Student: The target is a MarR family protein from Natrinema, with this sequence: MSKKSEAESAASSTEEPRPLPEQRFHRLSDLSPSAKFVYKVLCDEGALTQDAITDRTLLPKRTVRYALAKLDQADLVEQRPCIRDARTQYYSPRPIERPDTE

The starting antibody Fv, numbered sequentially along each chain, is: VH: QVQLVQSGAEVKKPGSSVKVSCKASGYTFTRYYINWVRQAPGQGLEWMGRVHPNAGVTDYAEKFKKRVTITADKSTSTAYMELSSLRSEDTAVYYCARLSRYLYGLDYWGQGTLVTVSS VL: EIVLTQSPDFQSVTPKEKVTITCSANSAIYSLYWYQQKPDQSPKLWVHGVSNLASGVPSRFSGSGSGTDFTLTINSLEAEDAATYYCHHYSSNTSTFGGGTKVEIK

Modelled complex:
């Protein structure tokens, strides 16, 4: 089995550039109140697992999972594997920026 | 190079189910929603639903919510759409399409799968 | 629920003439997408974010609009532009297409 093949596919040049912080602001504005709340908690607390987010927000586990999927599609969070258990993911917020109105 | 390859055409009887596959390659499968869109002969595009392959989270169009199941298998980089209780009006070409994370449009489409429902 | 209404359903246009396709939403939306589909082919992303041409789309195409009213324009129709064009709106929990506009060469 070739790691080059797997790494080549995963590192494909088809990875897109990231949206700008102002674009992320607009994407967040379209999300549910619970997704906005999860994002805010991540901004205040830093990197958290899904279980930690559930504990901090008191939202149902299904609600947090749904919120994180929407935040991920919007490029509002970054996922990184836990050092101790690669199957556990930490979520960190990506910055937003309000459009300049002045 | 991003590619979405769908399973072949199917002929089905009313009341049965169909499961169409969509195998992705050339990108990180778990990072992108896969959408399902159908097109009846001579008609427009109709969105059915989507799945986040990593989380398994789905959204369904209200019209299909009771009959469609959209899933993803991370180990094979394959998405599936299953439509149950088929009727003649379900005869259509079924497409899978990737939702761009940057553009937010459907940037790559499968070749389409013709499903024919006839008695 | 967002509903997109395209107009006209069909137009036949003399080569080199201007084509205008409209898409109206039933309530204000921030973004709109356009797709081109030729017979027996999959749709192709044509315009994203209202006015940004997808890779490989000729500069004779332009998108514009805001709020509820959006337009796709071909400033000088070429033979290869004969196709059906669909507008599309993506939201966090739903997605919807306009009914399509078929453009033919007269």
């Amino acid at each position: 089995m070739s790691k080059k093949s797997e790494a080549e596919s995963a590192a494909s040049s088809t990875e897109e550039p990231r949206p700008l912080p102002e674009q992320r602001f607009h994407r967040l504005s379209d999300l549910s109140p619970s997704a906005k709340f999860v994002y805010k908690v991540l901004c205040d607390e830093g990197a958290l697992t899904q279980d930690a987010i559930t504990d901090r927000t008191l939202l149902p586990k299904r609600t947090v999972r749904y919120a994180l999927a929407k935040l991920d599609q919007a490029d509002l969070v970054e996922q990184r594997p836990c050092i101790r258990d690669a199957r556990t993911q930490y979520y960190s917020p990506r910055p937003i920026e309000r459009p300049d109105t002045e | 190079q991003v590619q979405l390859v769908q399973s072949g055409a199917e002929v089905k009887k009313p009341g049965s189910s169909v499961k169409v596959s969509c195998k992705a390659s050339g990108y990180t499968f778990t990072r992108y929603y896969i959408n399902w869109v159908r097109q009846a002969p001579g008609q427009g595009l109709e969105w059915m639903g989507r799945v986040h392959p990593n989380a398994g989270v789905t959204d369904y169009a209200e019209k299909f919510k009771k009959r469609v199941t959209i899933t993803a298998d991370k180990s094979t980089s394959t998405a599936y759409m299953e439509l149950s209780s088929l009727r003649s009006e379900d005869t259509a070409v079924y497409y899978c399409a990737r939702l761009s994370r940057y553009l937010y449009g459907l940037d790559y489409w499968g070749q389409g799968t013709l499903v024919t429902v006839s008695s | 629920e967002i509903v997109l209404t395209q107009s006209p359903d069909f137009q036949s246009v003399t080569p080199k003439e201007k084509v205008t396709i409209t898409c109206s939403a039933n309530s204000a939306i921030y973004s709109l997408y356009w797709y081109q589909q030729k017979p027996d082919q999959s749709p192709k992303l044509w315009v994203h974010g209202v006015s940004n041409l997808a890779s490989g789309v000729p500069s004779r195409f332009s998108g514009s609009g805001s709020g509820t009213d959006f337009t796709l324009t071909i400033n000088s129709l070429e033979a290869e532009d004969a196709a059906t064009y669909y507008c599309h709106h993506y939201s966090s929990n739903t997605s919807t297409f306009g009914g399509g506009t078929k453009v033919e060469i007269k």

Tutor: All the structures and binding outcomes here come from computation, and none from measurement.

Student: What does light N93→D do?

Tutor: It leaves predicted binding about the same, so the starting design stays. In CDR-L3, asparagine and aspartate alike only graze target Y66 and K70, and the new negative charge forms no salt bridge with that lysine.

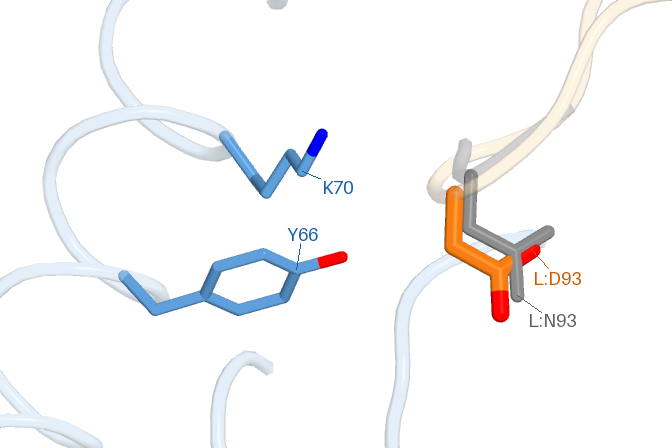
Light N93→D beside target Y66 and K70, with the old side chain gray, the new one orange and target residues blue. Here and below, any dashes link polar atoms that lie close in one sampled model; some don't hold up in repeat predictions, and the text doesn't count them.

Student: What about heavy R101→H, in CDR-H3?

Tutor: That mutant comes out far behind in the prediction. The arginine lies against target D72 and forms salt bridges with D72 and D75, while its backbone hydrogen-bonds to target E16 and R27. With histidine there is no reliable model of the complex. Being shorter and mostly uncharged, it probably cannot serve that acidic patch.

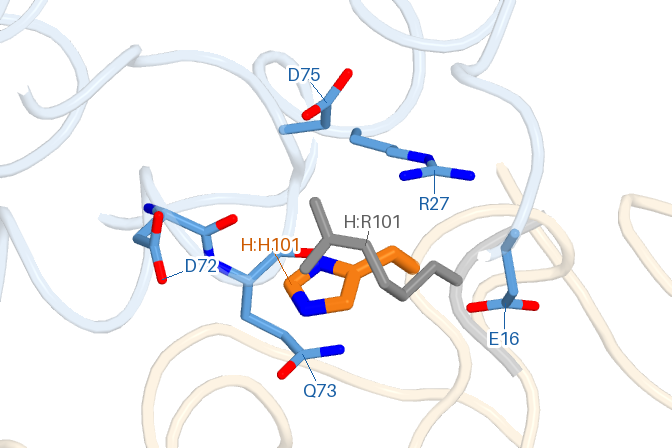
Heavy R101→H with target E16, R27, D72, Q73 and D75.

Student: And light Y30→F together with light N93→D?

Tutor: The pair is predicted to impair binding. In CDR-L1, phenylalanine rests against target H26 and S29 but lacks the hydroxyl for tyrosine's hydrogen bond to H26. Light D93 only brushes target K70. Elsewhere, heavy Y33 loses its bond to K70, though new contacts include a salt bridge from heavy R98 to target E16. Since light N93→D alone is neutral, phenylalanine is the likelier cause.

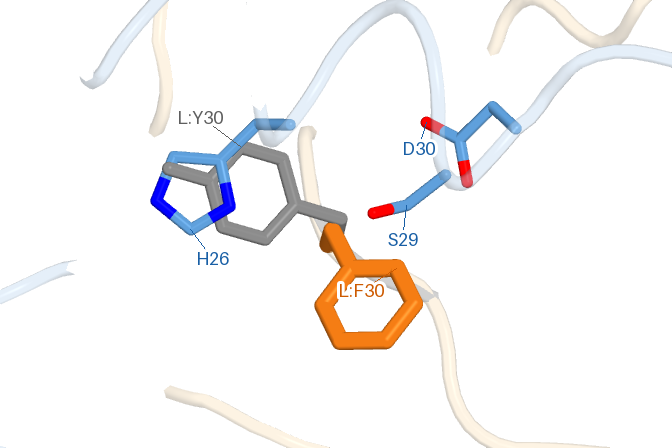
Light Y30→F near target H26, S29 and D30, with the old binder laid onto the new pose.

Student: How does heavy Y27→S with heavy Y104→P fare?

Tutor: It falls far behind in the prediction. Heavy Y27, in CDR-H1, hardly meets target T14, but heavy Y104, in CDR-H3, nestles against target R27, Q73 and A74 and hydrogen-bonds to the A74 backbone. The mutant cannot be placed with confidence. Proline removes the aromatic ring and constrains the loop, a plausible cause, although the swaps are not separated.

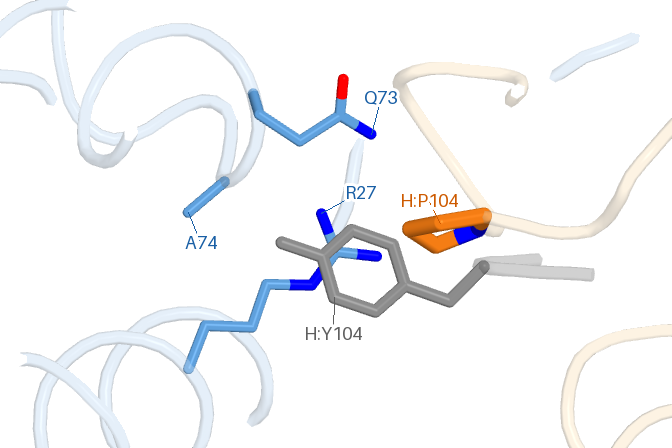
Heavy Y104→P with target R27, Q73 and A74.

Student: What happens with heavy L99→I and heavy S100→V?

Tutor: Together they are predicted to impair binding. Isoleucine keeps leucine's contact with target Q73, and valine keeps the backbone bond to it, but serine's hydrogen bond to target E16 is gone. The binder also shifts, losing the bonds from heavy Y33 to target K70 and heavy H52 to target D72. Both new side chains branch near the backbone, so either might strain CDR-H3.

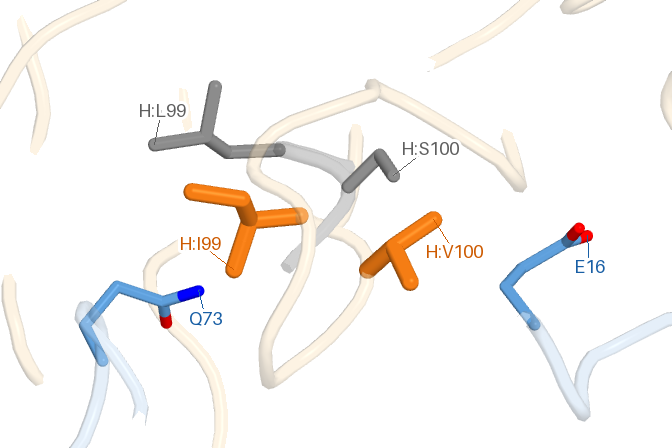
Heavy L99→I and S100→V beside target E16 and Q73.

Student: And heavy R98→L, at the base of that loop?

Tutor: The prediction puts it far behind. The arginine only skims target E16, yet leucine leaves no trustworthy bound arrangement. Direct contacts do not explain so large a loss; perhaps the arginine supports the loop's shape.

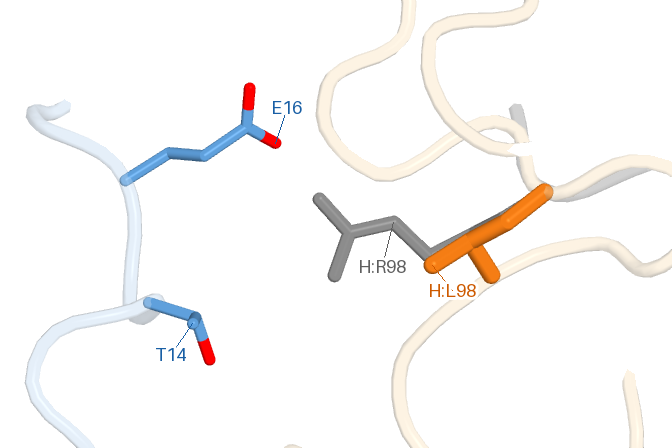
Heavy R98→L near target T14 and E16, with the mutant laid onto the earlier design's pose.

Student: What does heavy Y104→W do?

Tutor: It is predicted to impair binding severely. Tyrosine fits against target R27, Q73 and A74 and bonds to the A74 backbone, whereas the tryptophan mutant has no dependable placement. Being aromatic seems insufficient here: the larger ring may not fit, and it lacks the hydroxyl.

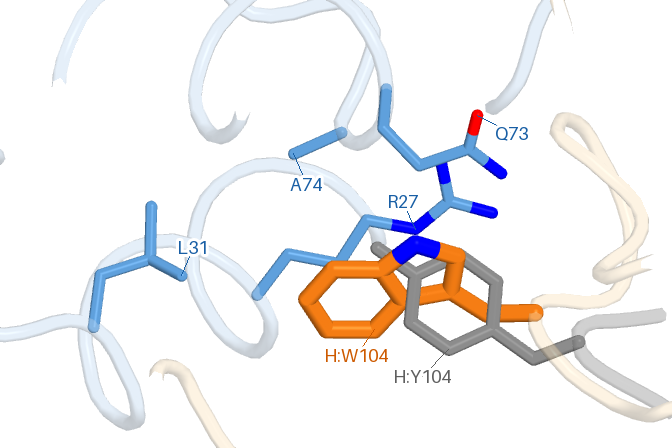
Heavy Y104→W among target R27, L31, Q73 and A74.

Student: Suppose heavy R31→N accompanies heavy R101→H?

Tutor: This mutant also comes out far behind in the prediction. Asparagine in CDR-H1 removes a positive charge near target R94, but histidine again takes away the arginine that pairs with target D72 and D75. As with heavy R101→H alone, no convincing complex emerges, so any relief of repulsion appears too small to compensate.

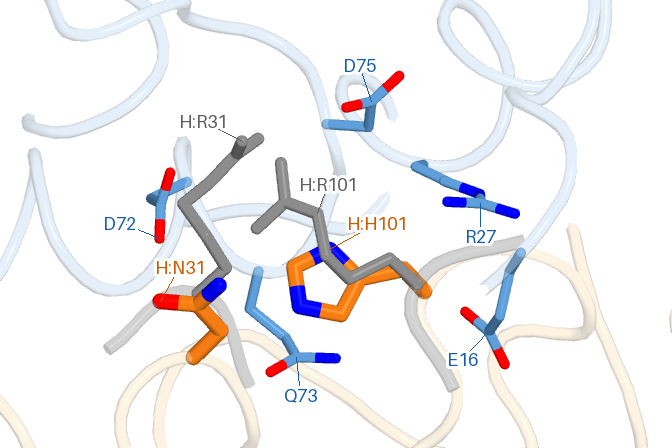
Heavy R31→N and R101→H with target E16, R27, D72, Q73 and D75.

Student: What about light S91→W?

Tutor: Binding is predicted to be greatly impaired. This CDR-L3 serine scarcely reaches target D30, and with tryptophan the binder's position becomes uncertain. A residue with little target contact may still have no room to grow.

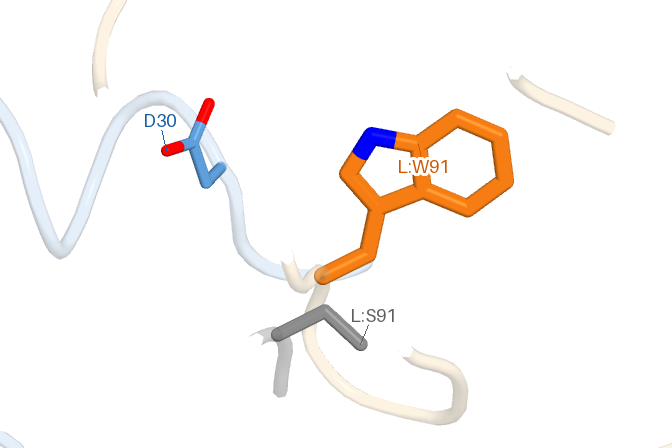
Light S91→W beside target D30.

Student: And heavy R50→K with heavy A55→W, both in CDR-H2?

Tutor: That mutant comes out ahead in the prediction and becomes the best design so far. Where alanine offers a backbone hydrogen bond to target R65, tryptophan spreads across target R65, L68, A69 and D72 on a helix and Y91 on a strand. Heavy R50 sits close to the like-charged target K70, which the new lysine only grazes. Heavy Y33 loses its bond to K70, and heavy V57 its contact with R65. Broader packing, less repulsion or both could account for the gain.

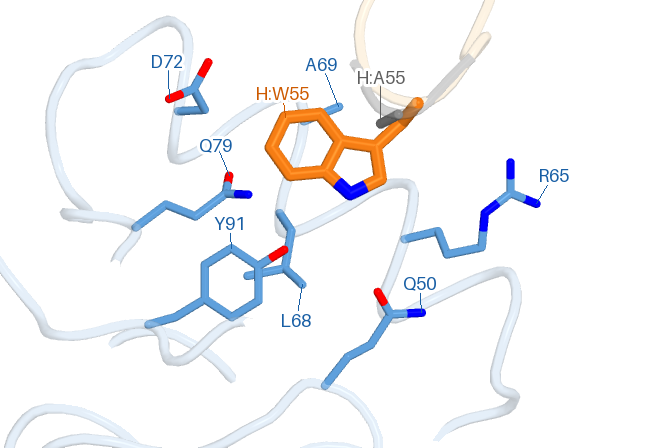
Heavy A55→W with target Q50, R65, L68, A69, D72, Q79 and Y91.

Student: On that design, what does light Y30→R do?

Tutor: It is predicted to improve binding, and it is carried forward. Tyrosine by now merely leans on target H26, while arginine forms a salt bridge with target D30. Light S92 gives up its hydrogen bonds to D30, but heavy V57 regains target R65 and heavy Y104 bonds to the target A74 backbone. A long, positive side chain seems to suit this spot better than either aromatic ring.

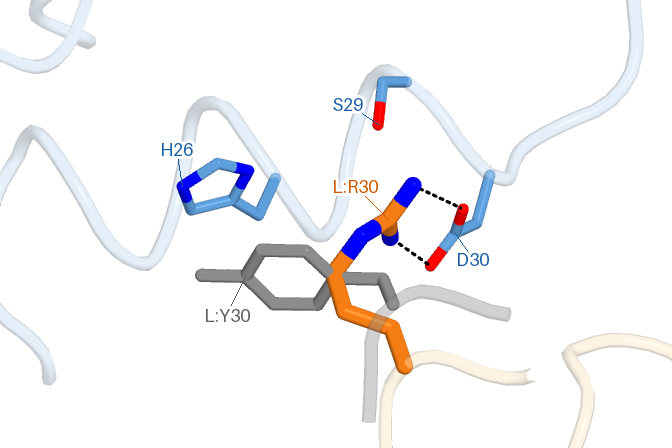
Light Y30→R near target H26, S29 and D30.

Student: How about heavy D59→E plus heavy Y104→F?

Tutor: In the prediction, they land far behind the best design so far. In CDR-H2, glutamate keeps the salt bridge to target K70 but loses aspartate's hydrogen bond and packing with target Y66. Phenylalanine keeps the ring contacts but loses the bond to the target A74 backbone, and heavy V57 slips off target A69. Both swaps look conservative, yet each removes a polar contact, and either could be responsible.

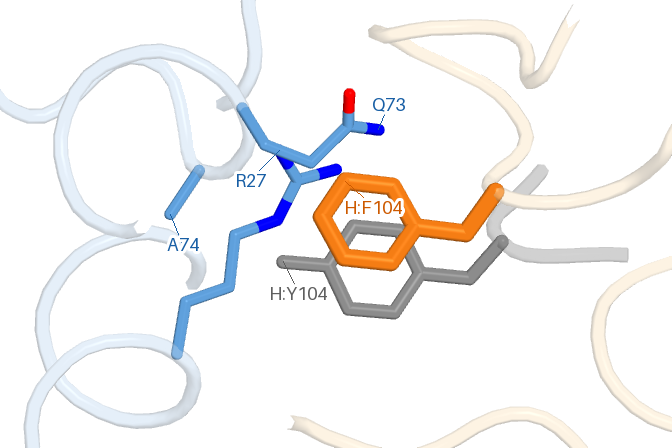
Heavy Y104→F beside target R27, Q73 and A74.

Student: What of heavy S100→M with heavy R101→T?

Tutor: They are predicted to impair binding sharply. Methionine lacks serine's hydroxyl for target E16, and threonine has neither the reach nor the charge for target D72 and D75. The modelled complex is too uncertain to show new contacts, and the blame cannot be divided.

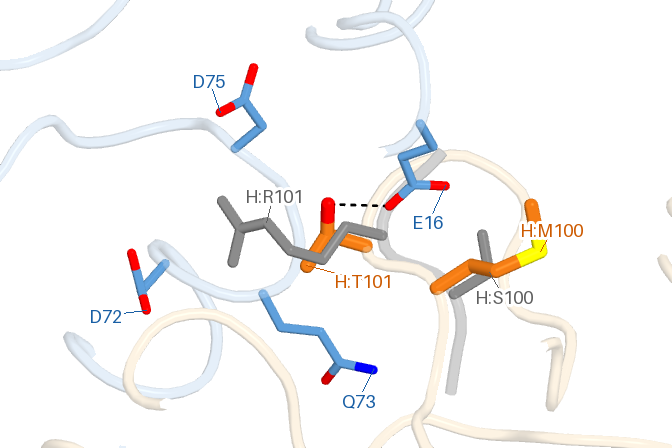
Heavy S100→M and R101→T with target E16, D72, Q73 and D75.

Student: And light Y90→S, in CDR-L3?

Tutor: It comes out ahead in the prediction and joins the best design so far. Tyrosine only brushes target Q73, serine makes no lasting target contact, and heavy Y104 loses its packing against target A74. The contacts do not explain the gain, though a smaller residue might let neighbouring loops settle.

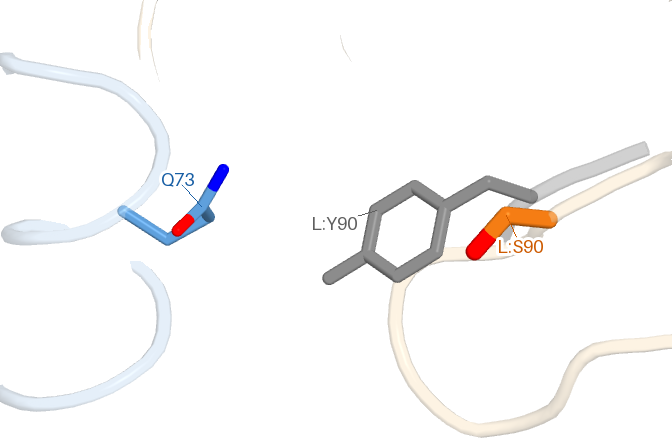
Light Y90→S near target Q73.

Student: What does heavy Y27→R do?

Tutor: This one comes out behind in the prediction. Neither residue holds a contact with the target, so the effect looks indirect. Nearby, heavy R31 trades the salt bridge it now has with target D72 for one with target E15, and both heavy R31 and R101 end up near target R18, where like charges may repel.

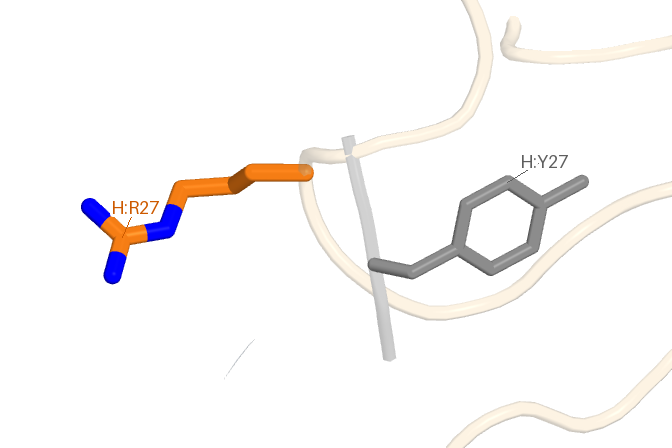
Heavy Y27→R, with the old binder laid onto the new pose and no target residue close enough to draw.

Student: What about heavy S100→A by itself?

Tutor: It is predicted to impair binding greatly. Alanine retains the backbone bond to target Q73 but cannot hydrogen-bond to target E16. Heavy Y32 also loses its bond to E16, and heavy R101 loses its backbone bond to target R27 and its salt bridge to D75. Heavy Y102 picks up target R18 and D75, apparently without making up for that. The serine hydroxyl seems to organize a wider network.

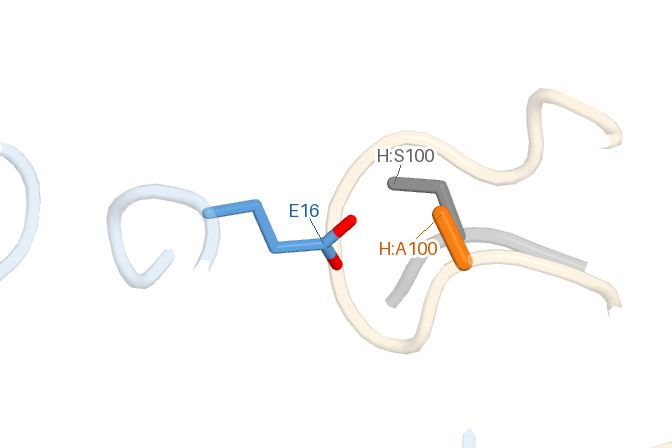
Heavy S100→A beside target E16.

Student: And heavy S100→Y combined with heavy Y104→F?

Tutor: The prediction leaves that mutant far behind. The new tyrosine lies against target E16 and bonds to its backbone, but heavy Y32 loses its bond to E16, and heavy R101 its backbone bonds to E16 and R27. Phenylalanine stays against target R27 and Q73 while giving up the bonds to the Q73 and A74 backbone. Fresh contacts, such as heavy L103 against target E16, seem poor substitutes, though neither swap is isolated.

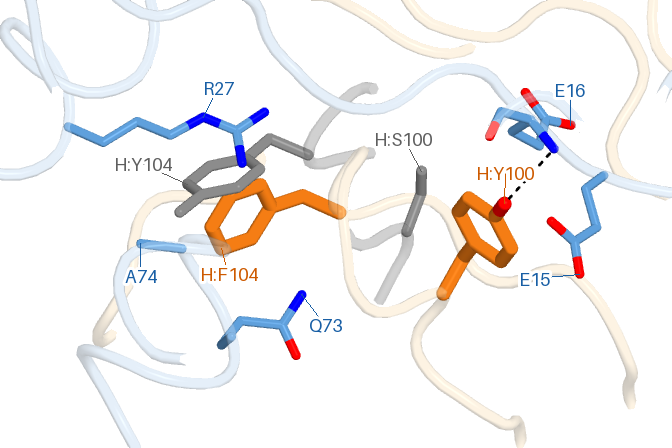
Heavy S100→Y and Y104→F with target E15, E16, R27, Q73 and A74.

Student: What happens with heavy W55→A and light R30→Y, restoring those starting residues?

Tutor: The combination is predicted to impair binding heavily. Tryptophan's broad packing, now joined by a hydrogen bond to target Q50, shrinks to alanine's faint touch on target R65 and A69. Tyrosine returns to target H26 in place of the salt bridge to target D30. Light S92 regains a backbone bond to D30, but heavy Y104 loses its bonds to the target backbone. This supports the tryptophan and arginine as a pair, without giving each one's share.

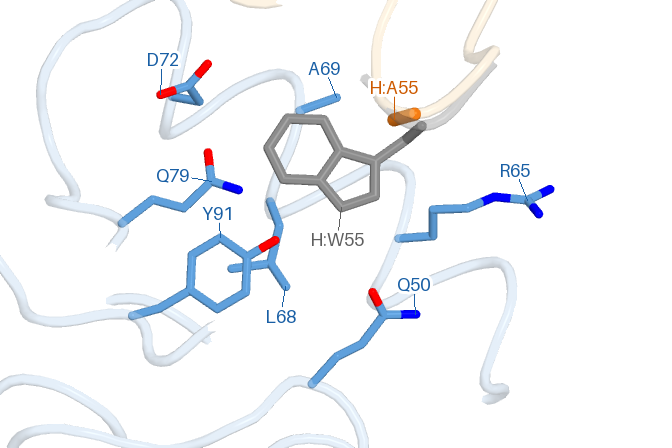
Heavy W55→A with target Q50, R65, L68, A69, D72, Q79 and Y91.

Student: Which design is best overall?

Tutor: The one carrying heavy R50→K, heavy A55→W, light Y30→R and light Y90→S. It comes out far ahead of the start in the prediction, with a confidently modelled interface. Its sequence is: VH: QVQLVQSGAEVKKPGSSVKVSCKASGYTFTRYYINWVRQAPGQGLEWMGKVHPNWGVTDYAEKFKKRVTITADKSTSTAYMELSSLRSEDTAVYYCARLSRYLYGLDYWGQGTLVTVSS VL: EIVLTQSPDFQSVTPKEKVTITCSANSAIRSLYWYQQKPDQSPKLWVHGVSNLASGVPSRFSGSGSGTDFTLTINSLEAEDAATYYCHHSSSNTSTFGGGTKVEIK

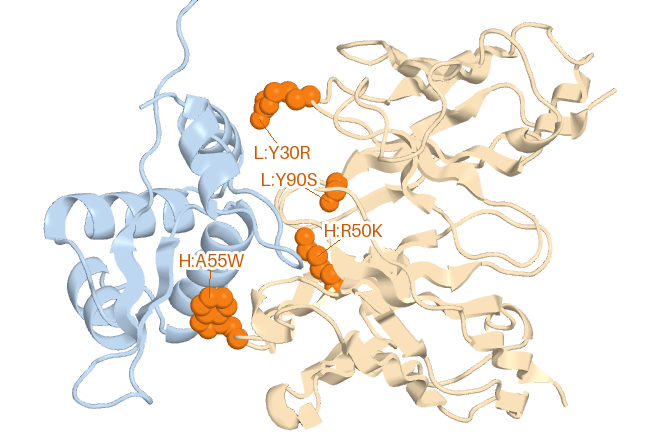
The whole final complex, with the target pale blue, the binder pale orange and the side chains that differ from the start as orange spheres.

Student: So what does this target want from a binder?

Tutor: The predictions favor an interface centred on heavy CDR-H3: a small hydroxyl at S100 for target E16, arginine at 101 for target D72 and D75, and tyrosine at 104 to lie against target R27 and Q73 and bond to the backbone. Heavy Y102 covers target E16 through P19, though no mutant probes it.

Around that core, they favor a positive side chain at light 30 for target D30, serine over tyrosine at light 90, and a broad aromatic at heavy 55, accompanied by lysine at heavy 50. Heavy D59 supplies a negative charge for target K70.

They argue against replacing heavy R98, S100, R101 or Y104, even with similar residues, and against bulk at light 91 or arginine at heavy 27.